Side-chain swaps in a minibinder for a YlbF family regulator

The target is a YlbF family regulator from unclassified Planctomycetota.

Target sequence: MEKVLKLAEKLGQEIRRHERYRLLREAEDKVLADPEAKQIQDDLEKQLQRIRKLEQEMKPIEVADKRELSRLQELAARNPGLKDLLRAQADYFEMMNKVNNTILMALAPSDEEKGDDQSAGVSSS

Starting binder sequence: HRRLTRRQKRLRLLQLANQIESFFEMSGGNPFIFSVYLEVLAERLAEEGDDEAQEIVRELLERLGGDMTPAEVEALVREAEERIRRLAQ

Backbone model:
Amino acid sequence: MEKVLKLAEKLGQEIRRHERYRLLREAEDKVLADPEAKQIQDDLEKQLQRIRKLEQEMKPIEVADKRELSRLQELAARNPGLKDLLRAQADYFEMMNKVNNTILMALAPSDEEKGDDQSAGVSSS
Amino acid sequence: HRRLTRRQKRLRLLQLANQIESFFEMSGGNPFIFSVYLEVLAERLAEEGDDEAQEIVRELLERLGGDMTPAEVEALVREAEERIRRLAQ
């Protein structure tokens, strides 16, 4: 167990040093420090939740609801800090998905090794 | 000279489907947010030379409308995932 955890810690240190993580942290800090960007982010999340709730309840989405979502989307598209944050989020999570996929691939046996793989220790010598 | 085994191609396609699903979930179904995520993905796939995956993502981007609700975005995602599964067979 301890070796697995030490490797996981080393992986976390490498991720923390990666430019994609640093750019995400910088983008997050910029939005937190920008009241306009923060307000747009919060309003967009609230409006999206409102629309999702209407859909879950099978209620109509009114013209005013769509207009407000479009207004907030346009504000977000014009805010450089929010645009940077969205791109950094995608970039970081794309890396994290690759990390997860790499772990999963290492757990899977090779296509050609299932029947032919004899460990080197079995007949070494 | 590179070539992928059938299993490697299947795994790459399934990984693409997982990435699309993750970005849909992160976006909360917002078509603008999701489109930004997909543009980043398409750029990374182009850098990797994965033309098939890039085409799938760009076709999804072309169908994604800015006036779509989260449920409409979800339907596009499920259709794209089904297409990827068929290609992975």

None of these binders has been made or tested, so every structure and binding effect here is computed rather than measured.

1. The first mutant carries Y37W, in the binder's second helix. Tyr37 rests against the target's Leu86, Gln89 and Ala90 and hydrogen-bonds to Gln89. From what the model says, the swap likely diminishes binding, so the starting binder remains the parent sequence. Tryptophan reaches target Phe93 and bonds to the Leu86 backbone, but loses the Gln89 bond. Extra bulk may be a poor trade for tyrosine's hydroxyl.

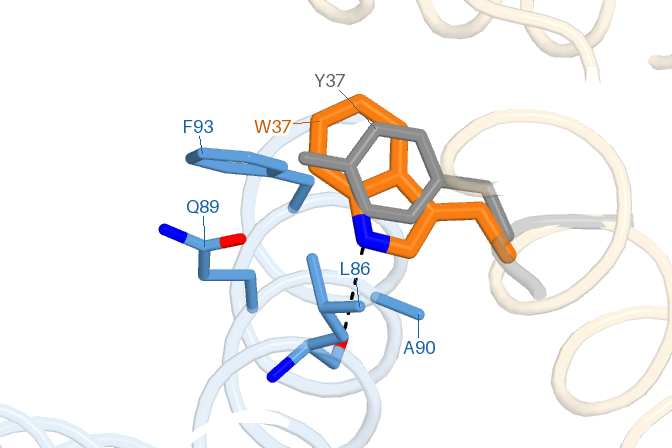
Y37W beside target Leu86, Gln89, Ala90 and Phe93, with the old side chain gray, the new one orange and target residues blue. Each close-up shows one of several predicted models, with close polar atoms joined by dashes; a bond that most other predictions lack is treated as absent in the text.

2. G29M changes a binder loop glycine that only grazes target Leu48. Edited this way, the binder is expected to bind less strongly, and the swap is dropped. Methionine adds no real contact, while binder Pro70 loses touch with target Arg52. The loop may need glycine's flexibility.

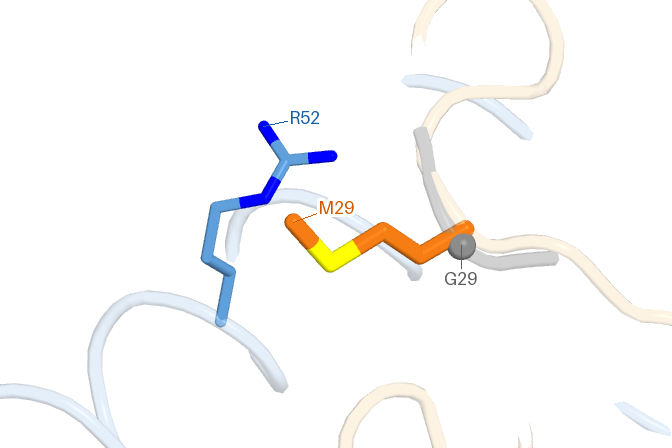
G29M shown with target Arg52.

3. G66S and P70R come together. The binder's loop residue Gly66 brushes target Gln73, while Pro70, in its fourth helix, nestles among target Leu48, Ile51, Arg52 and Glu55. The modelled mutant appears to bind less tightly and is set aside. Neither new residue holds a contact, the binder shifts, and hydrogen bonds to Arg52 and Glu55 disappear. Losing proline's compact fit is a plausible cause, though the serine may contribute.

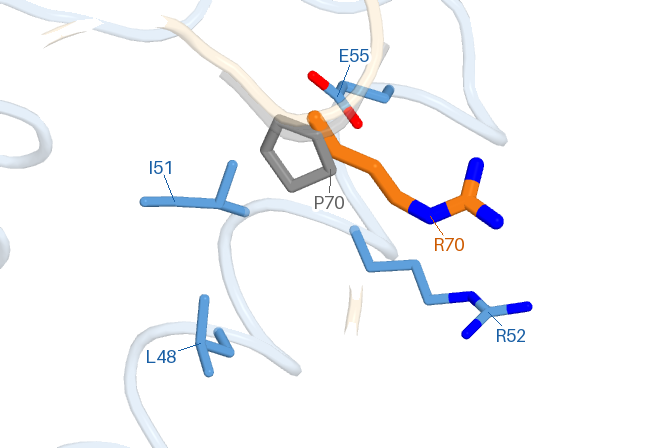
P70R with target Leu48, Ile51, Arg52 and Glu55.

4. Q15N and Q19M sit in the binder's first helix. Gln15 touches target Asn101, and Gln19 meets target Glu94 and hydrogen-bonds to Asn97. Predicted affinity goes up, and this mutant becomes the parent sequence. Asn15 now hydrogen-bonds to Asn97 and Asn101, while Met19 keeps its neighbors and adds target Phe93, which binder Ser22 also reaches. The pair may divide the work well, with a short amide serving the asparagines and a nonpolar chain covering the ring.

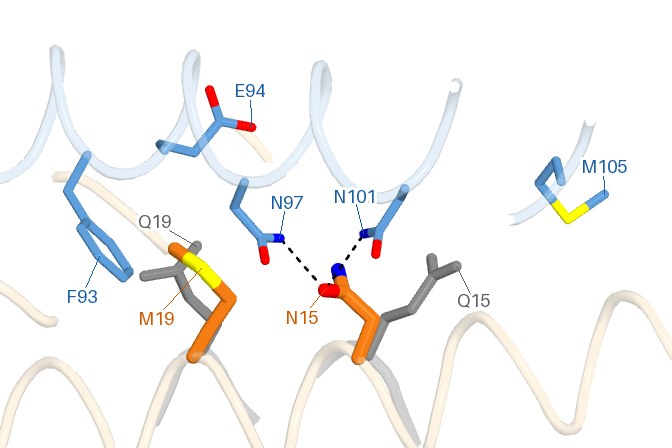
Q19M and Q15N with target Phe93, Glu94, Asn97, Asn101 and Met105.

5. F23Y adds a hydroxyl to a first-helix ring that lies against target Ala90 and Phe93. The model suggests no real effect on binding, so Phe23 stays. Tyrosine keeps those contacts and hydrogen-bonds to the Ala90 backbone. That bond may only repay the cost of taking the hydroxyl out of water.

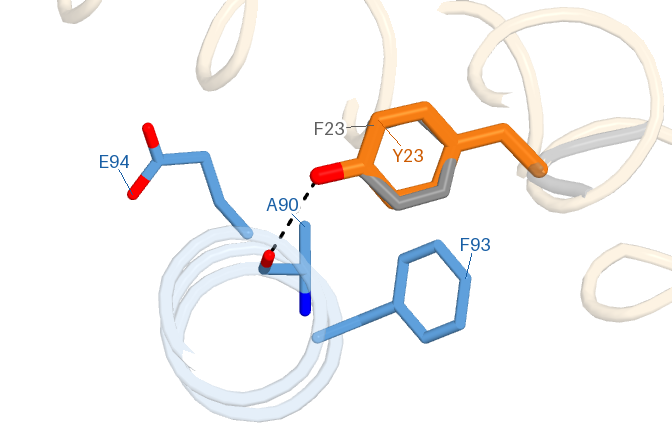
F23Y with target Ala90, Phe93 and Glu94.

6. R7L and V36L put leucines in the binder's first and second helices. Arg7 forms a salt bridge with target Glu112, and Val36 touches target Leu86 and Arg87. So edited, the binder is predicted to bind about as strongly, and neither swap is kept. Leu7 has no lasting contact and Leu36 retains only Leu86. A new salt bridge from binder Glu39 to Arg87 may offset the losses.

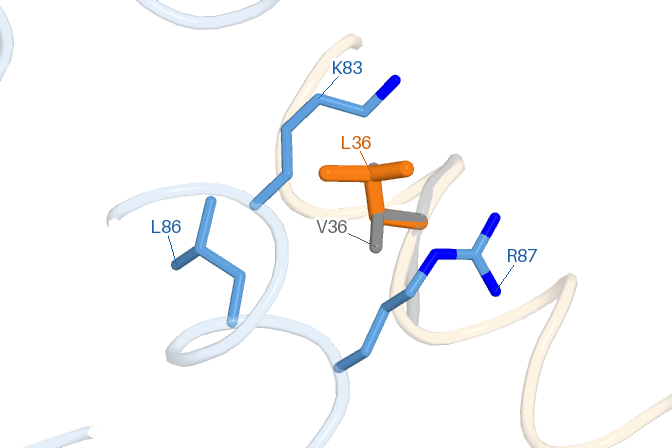
V36L with target Lys83, Leu86 and Arg87.

7. Next come G28I and F32I. The binder's loop residue Gly28 skims target Leu48 and Arg52, while Phe32, in the second helix, sits among target Gln73, Ala76, Ala77 and Leu86. In the prediction, this mutant appears to bind less tightly, and the parent sequence stands. Ile28 finds no partner, and Ile32 only grazes target Glu74 and Ala77. Isoleucine probably cannot fill the ring's space, although losing a loop glycine could also matter.

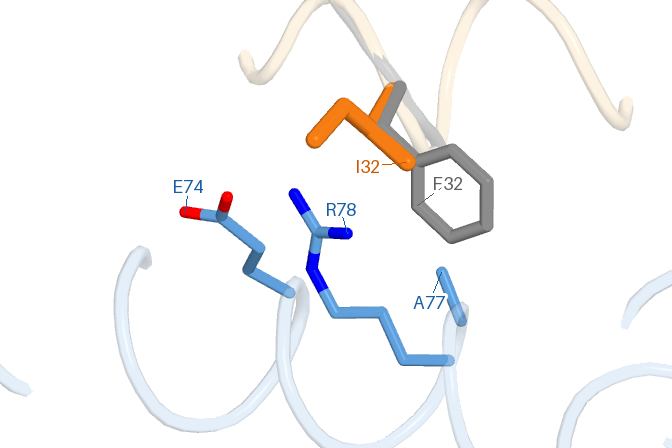
F32I with target Glu74, Ala77 and Arg78, the old binder overlaid on the new pose.

8. F23W is paired with E48K. Binder Phe23 contacts target Ala90 and Phe93, and Glu48, in the second helix, forms a salt bridge with target Lys98 while lying near the like-charged Glu94. Predicted affinity goes down sharply, and both swaps are discarded. Lys48 makes no stable contact. Trp23 reaches Glu94, but binder Met19 loses Phe93 and Glu94, and binder Ser22 loses Phe93. Crowding by the larger ring, the broken salt bridge, or both could be responsible.

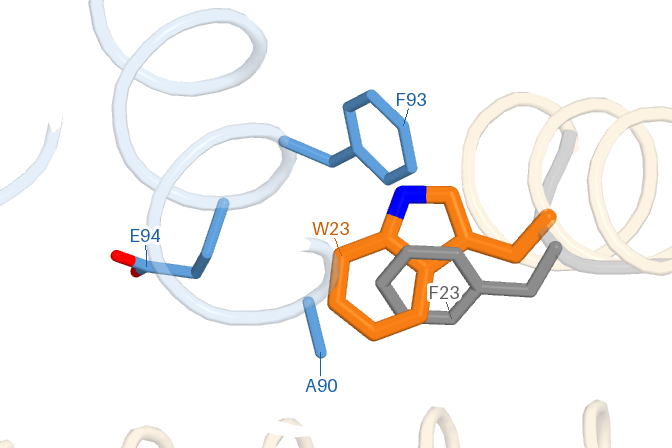
F23W with target Ala90, Phe93 and Glu94.

9. E43P replaces a second-helix glutamate that forms a salt bridge with target Arg87. According to the model, binding is likely about the same, and the parent sequence is retained. Proline does not engage the target, so the bridge seems dispensable. Proline usually strains a helix, and the contacts do not explain why it is tolerated here.

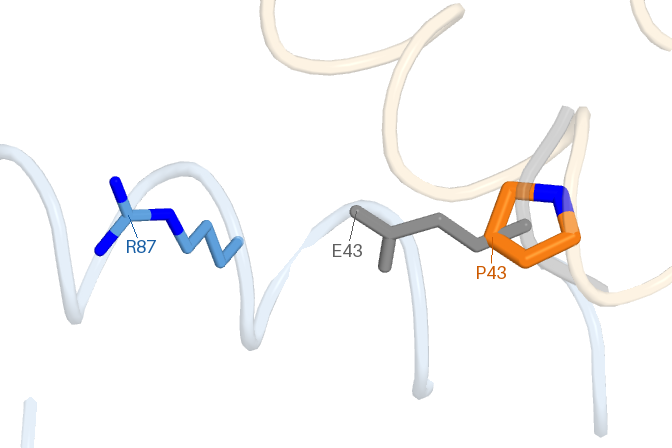
E43P with target Arg87.

10. This mutant combines M19F and D67E. Binder Met19 lies across target Phe93, Glu94 and Asn97, and the loop residue Asp67 has a glancing contact with target Lys66. With these swaps, the binder is expected to bind less strongly, so neither is adopted. Phe19 keeps the same neighbors, Glu67 remains peripheral, and binder Glu72 even gains a salt bridge to Lys66. The contacts give no clear reason for the drop.

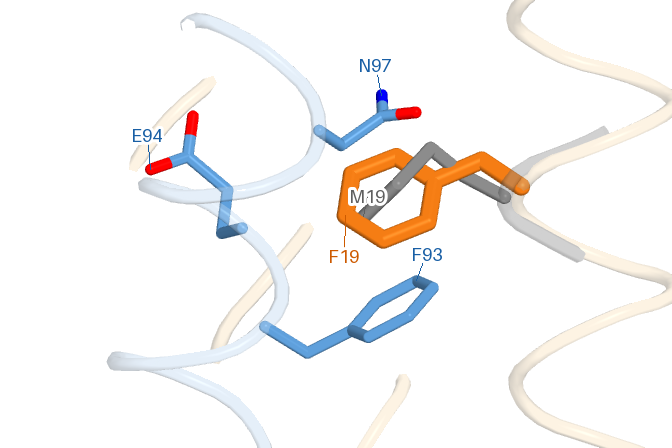
M19F with target Phe93, Glu94 and Asn97.

11. N30L and E43Y alter a binder loop residue touching target Leu48 and the glutamate paired with target Arg87. The modelled binder appears to hold about as tightly, and the parent sequence is unchanged. Leu30 moves to target Leu69, Tyr43 has no steady partner, and binder Pro31 and Phe32 gain contacts with target Gln73 as binder Ile33 loses target Leu44. These gains and losses may cancel.

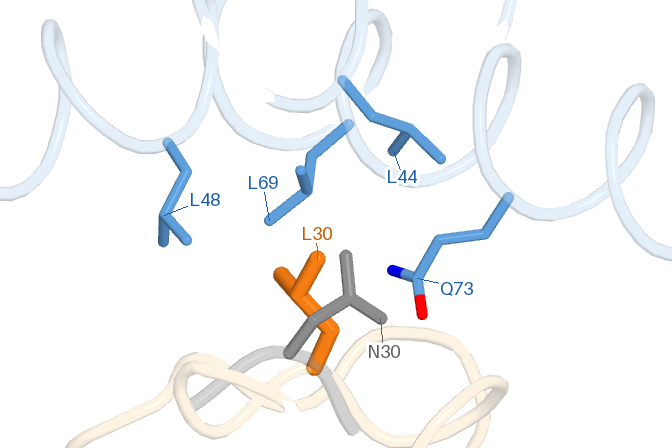
N30L with target Leu44, Leu48, Leu69 and Gln73.

12. Y37I comes with A71K. Binder Tyr37 touches target Leu86 and Ala90 and bonds to Gln89, while Ala71, in the fourth helix, rests against target Glu55 and bonds to it through the backbone. Predicted affinity falls steeply, and the pair is dropped. Ile37 keeps the nonpolar contacts without the Gln89 bond, and Lys71 keeps only the backbone bond. As with Y37W, losing the Gln89 bond may matter, but this mutant cannot separate the swaps.

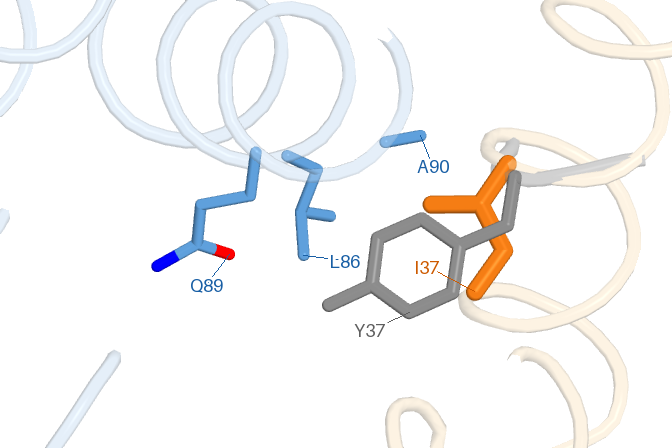
Y37I with target Leu86, Gln89 and Ala90.

13. F32L and R44Y both lie in the binder's second helix. Phe32 occupies the target patch of Gln73, Ala76, Ala77 and Leu86. Arg44 forms a salt bridge with target Asp91 and touches Glu94 and the like-charged Arg20. From what the model says, binding likely weakens greatly, so the parent sequence stays. Leu32 retains only Gln73, while Tyr44 hydrogen-bonds to Arg20 and Asp91. Those bonds apparently cannot make up for losing the Phe32 ring and the salt bridge together.

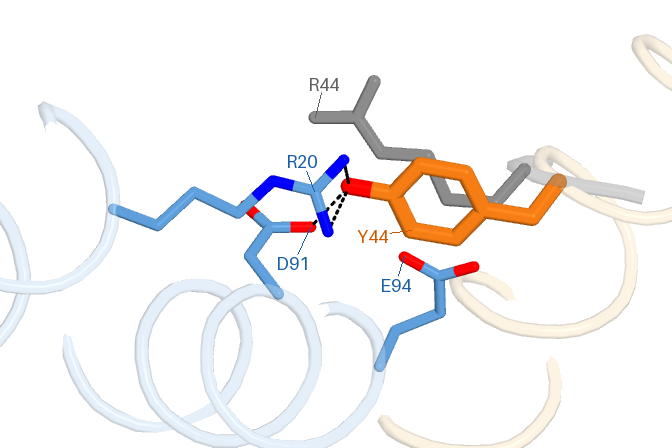
R44Y with target Arg20, Asp91 and Glu94.

14. P31A changes the start of the binder's second helix, where Pro31 makes only faint contact with target Gln73. Edited this way, the binder is predicted to bind more strongly, and it becomes the parent sequence. Alanine touches Gln73 just as lightly, so the contacts do not explain the gain. A less constrained backbone may help neighboring residues settle.

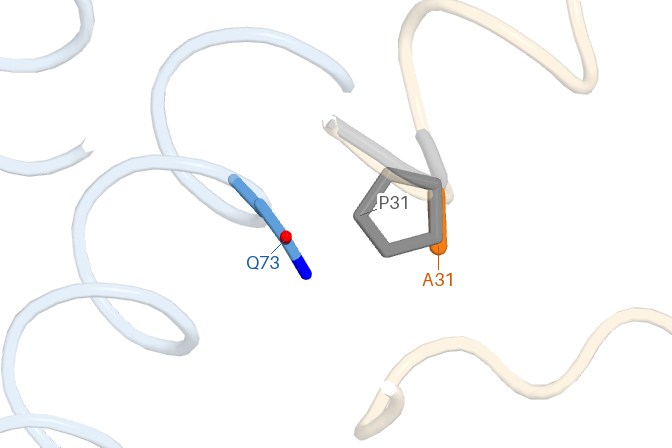
P31A with target Gln73.

15. N15Q and M19Q restore the binder's original glutamines. Asn15 bonds to target Asn97 and Asn101, and Met19 covers target Phe93, Glu94 and Asn97. In the model, the binder appears to bind less tightly, so Asn15 and Met19 stay. Gln15 touches Asn101 without those hydrogen bonds, and both Gln19 and binder Ser22 lose Phe93. This mirrors mutant 4 and supports the same reading.

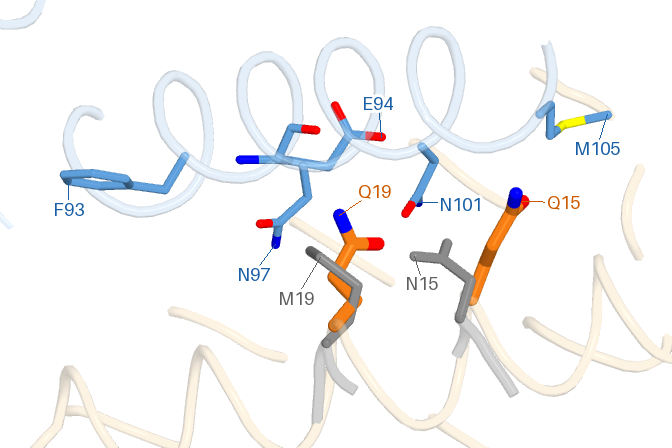
M19Q and N15Q with target Phe93, Glu94, Asn97, Asn101 and Met105.

16. M19Q now accompanies A71H. Binder Met19 again starts against target Phe93, Glu94 and Asn97, and binder Ala71 against target Glu55. Predicted affinity goes far down, and neither swap is carried forward. Gln19 bonds to Asn97 but gives up Phe93, and binder Asn15 loses its bond to target Asn101. His71 holds Glu55, though its neighbor Pro70 loses target Arg52. Disturbance at either site could contribute.

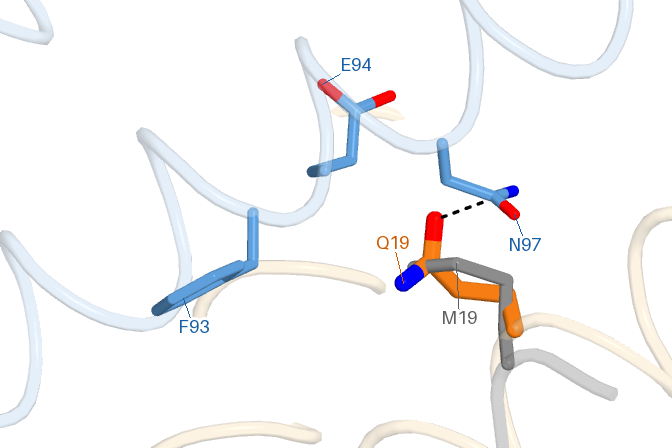
M19Q with target Phe93, Glu94 and Asn97.

17. V36Y and Y37N change neighbors in the binder's second helix. Val36 touches target Leu86 and Arg87, while Tyr37 meets Leu86 and Ala90 and bonds to Gln89. The model points to much weaker binding, and the parent sequence stands. Tyr36 keeps valine's partners, but Asn37 hardly reaches the target, and binder Ile33 loses target Leu44. Asparagine is probably too short here, though the bulkier Tyr36 may share the blame.

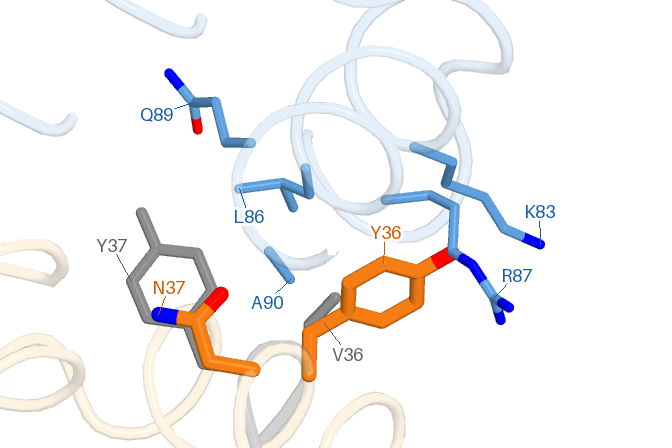
V36Y and Y37N with target Lys83, Leu86, Arg87, Gln89 and Ala90.

The best design carries Q15N, Q19M and P31A. It is predicted to bind better than the starting binder, and its interface is modelled with confidence.

Final binder sequence: HRRLTRRQKRLRLLNLANMIESFFEMSGGNAFIFSVYLEVLAERLAEEGDDEAQEIVRELLERLGGDMTPAEVEALVREAEERIRRLAQ

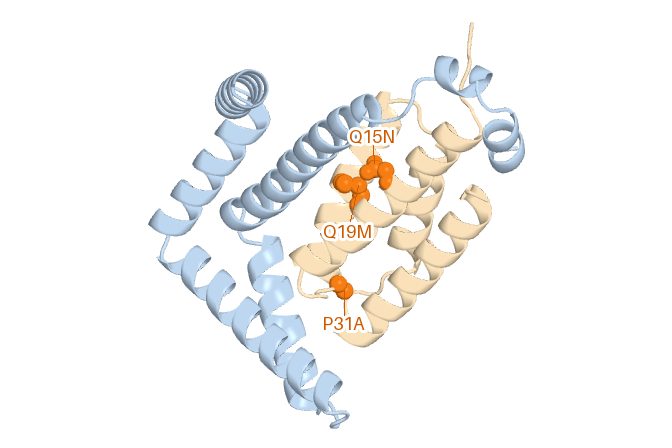
The final complex, with the target pale blue, the binder pale orange and side chains that differ from the start as orange spheres.

Along the binder's first helix, the predictions favor a short amide at position 15 for target Asn97 and Asn101, together with methionine at 19 for target Phe93. Position 23 accepts phenylalanine or tyrosine. In the second helix they favor alanine over proline at 31, phenylalanine at 32 for the target patch around Ala76 and Leu86, and tyrosine at 37, where every replacement loses the bond to target Gln89. Binder Arg44 and Glu48, paired with target Asp91 and Lys98, look worth keeping, as do the compact Pro70 and Ala71. Support for those four and for Phe32 comes only from double swaps.

Binder position 43 is forgiving, and leucines at 7 and 36 are tolerated together. The predictions argue against tryptophan at 37 and methionine at 29 and, less directly, against shrinking the rings at 32 and 37, replacing Met19, or putting much bulkier side chains at 23, 28, 70 and 71.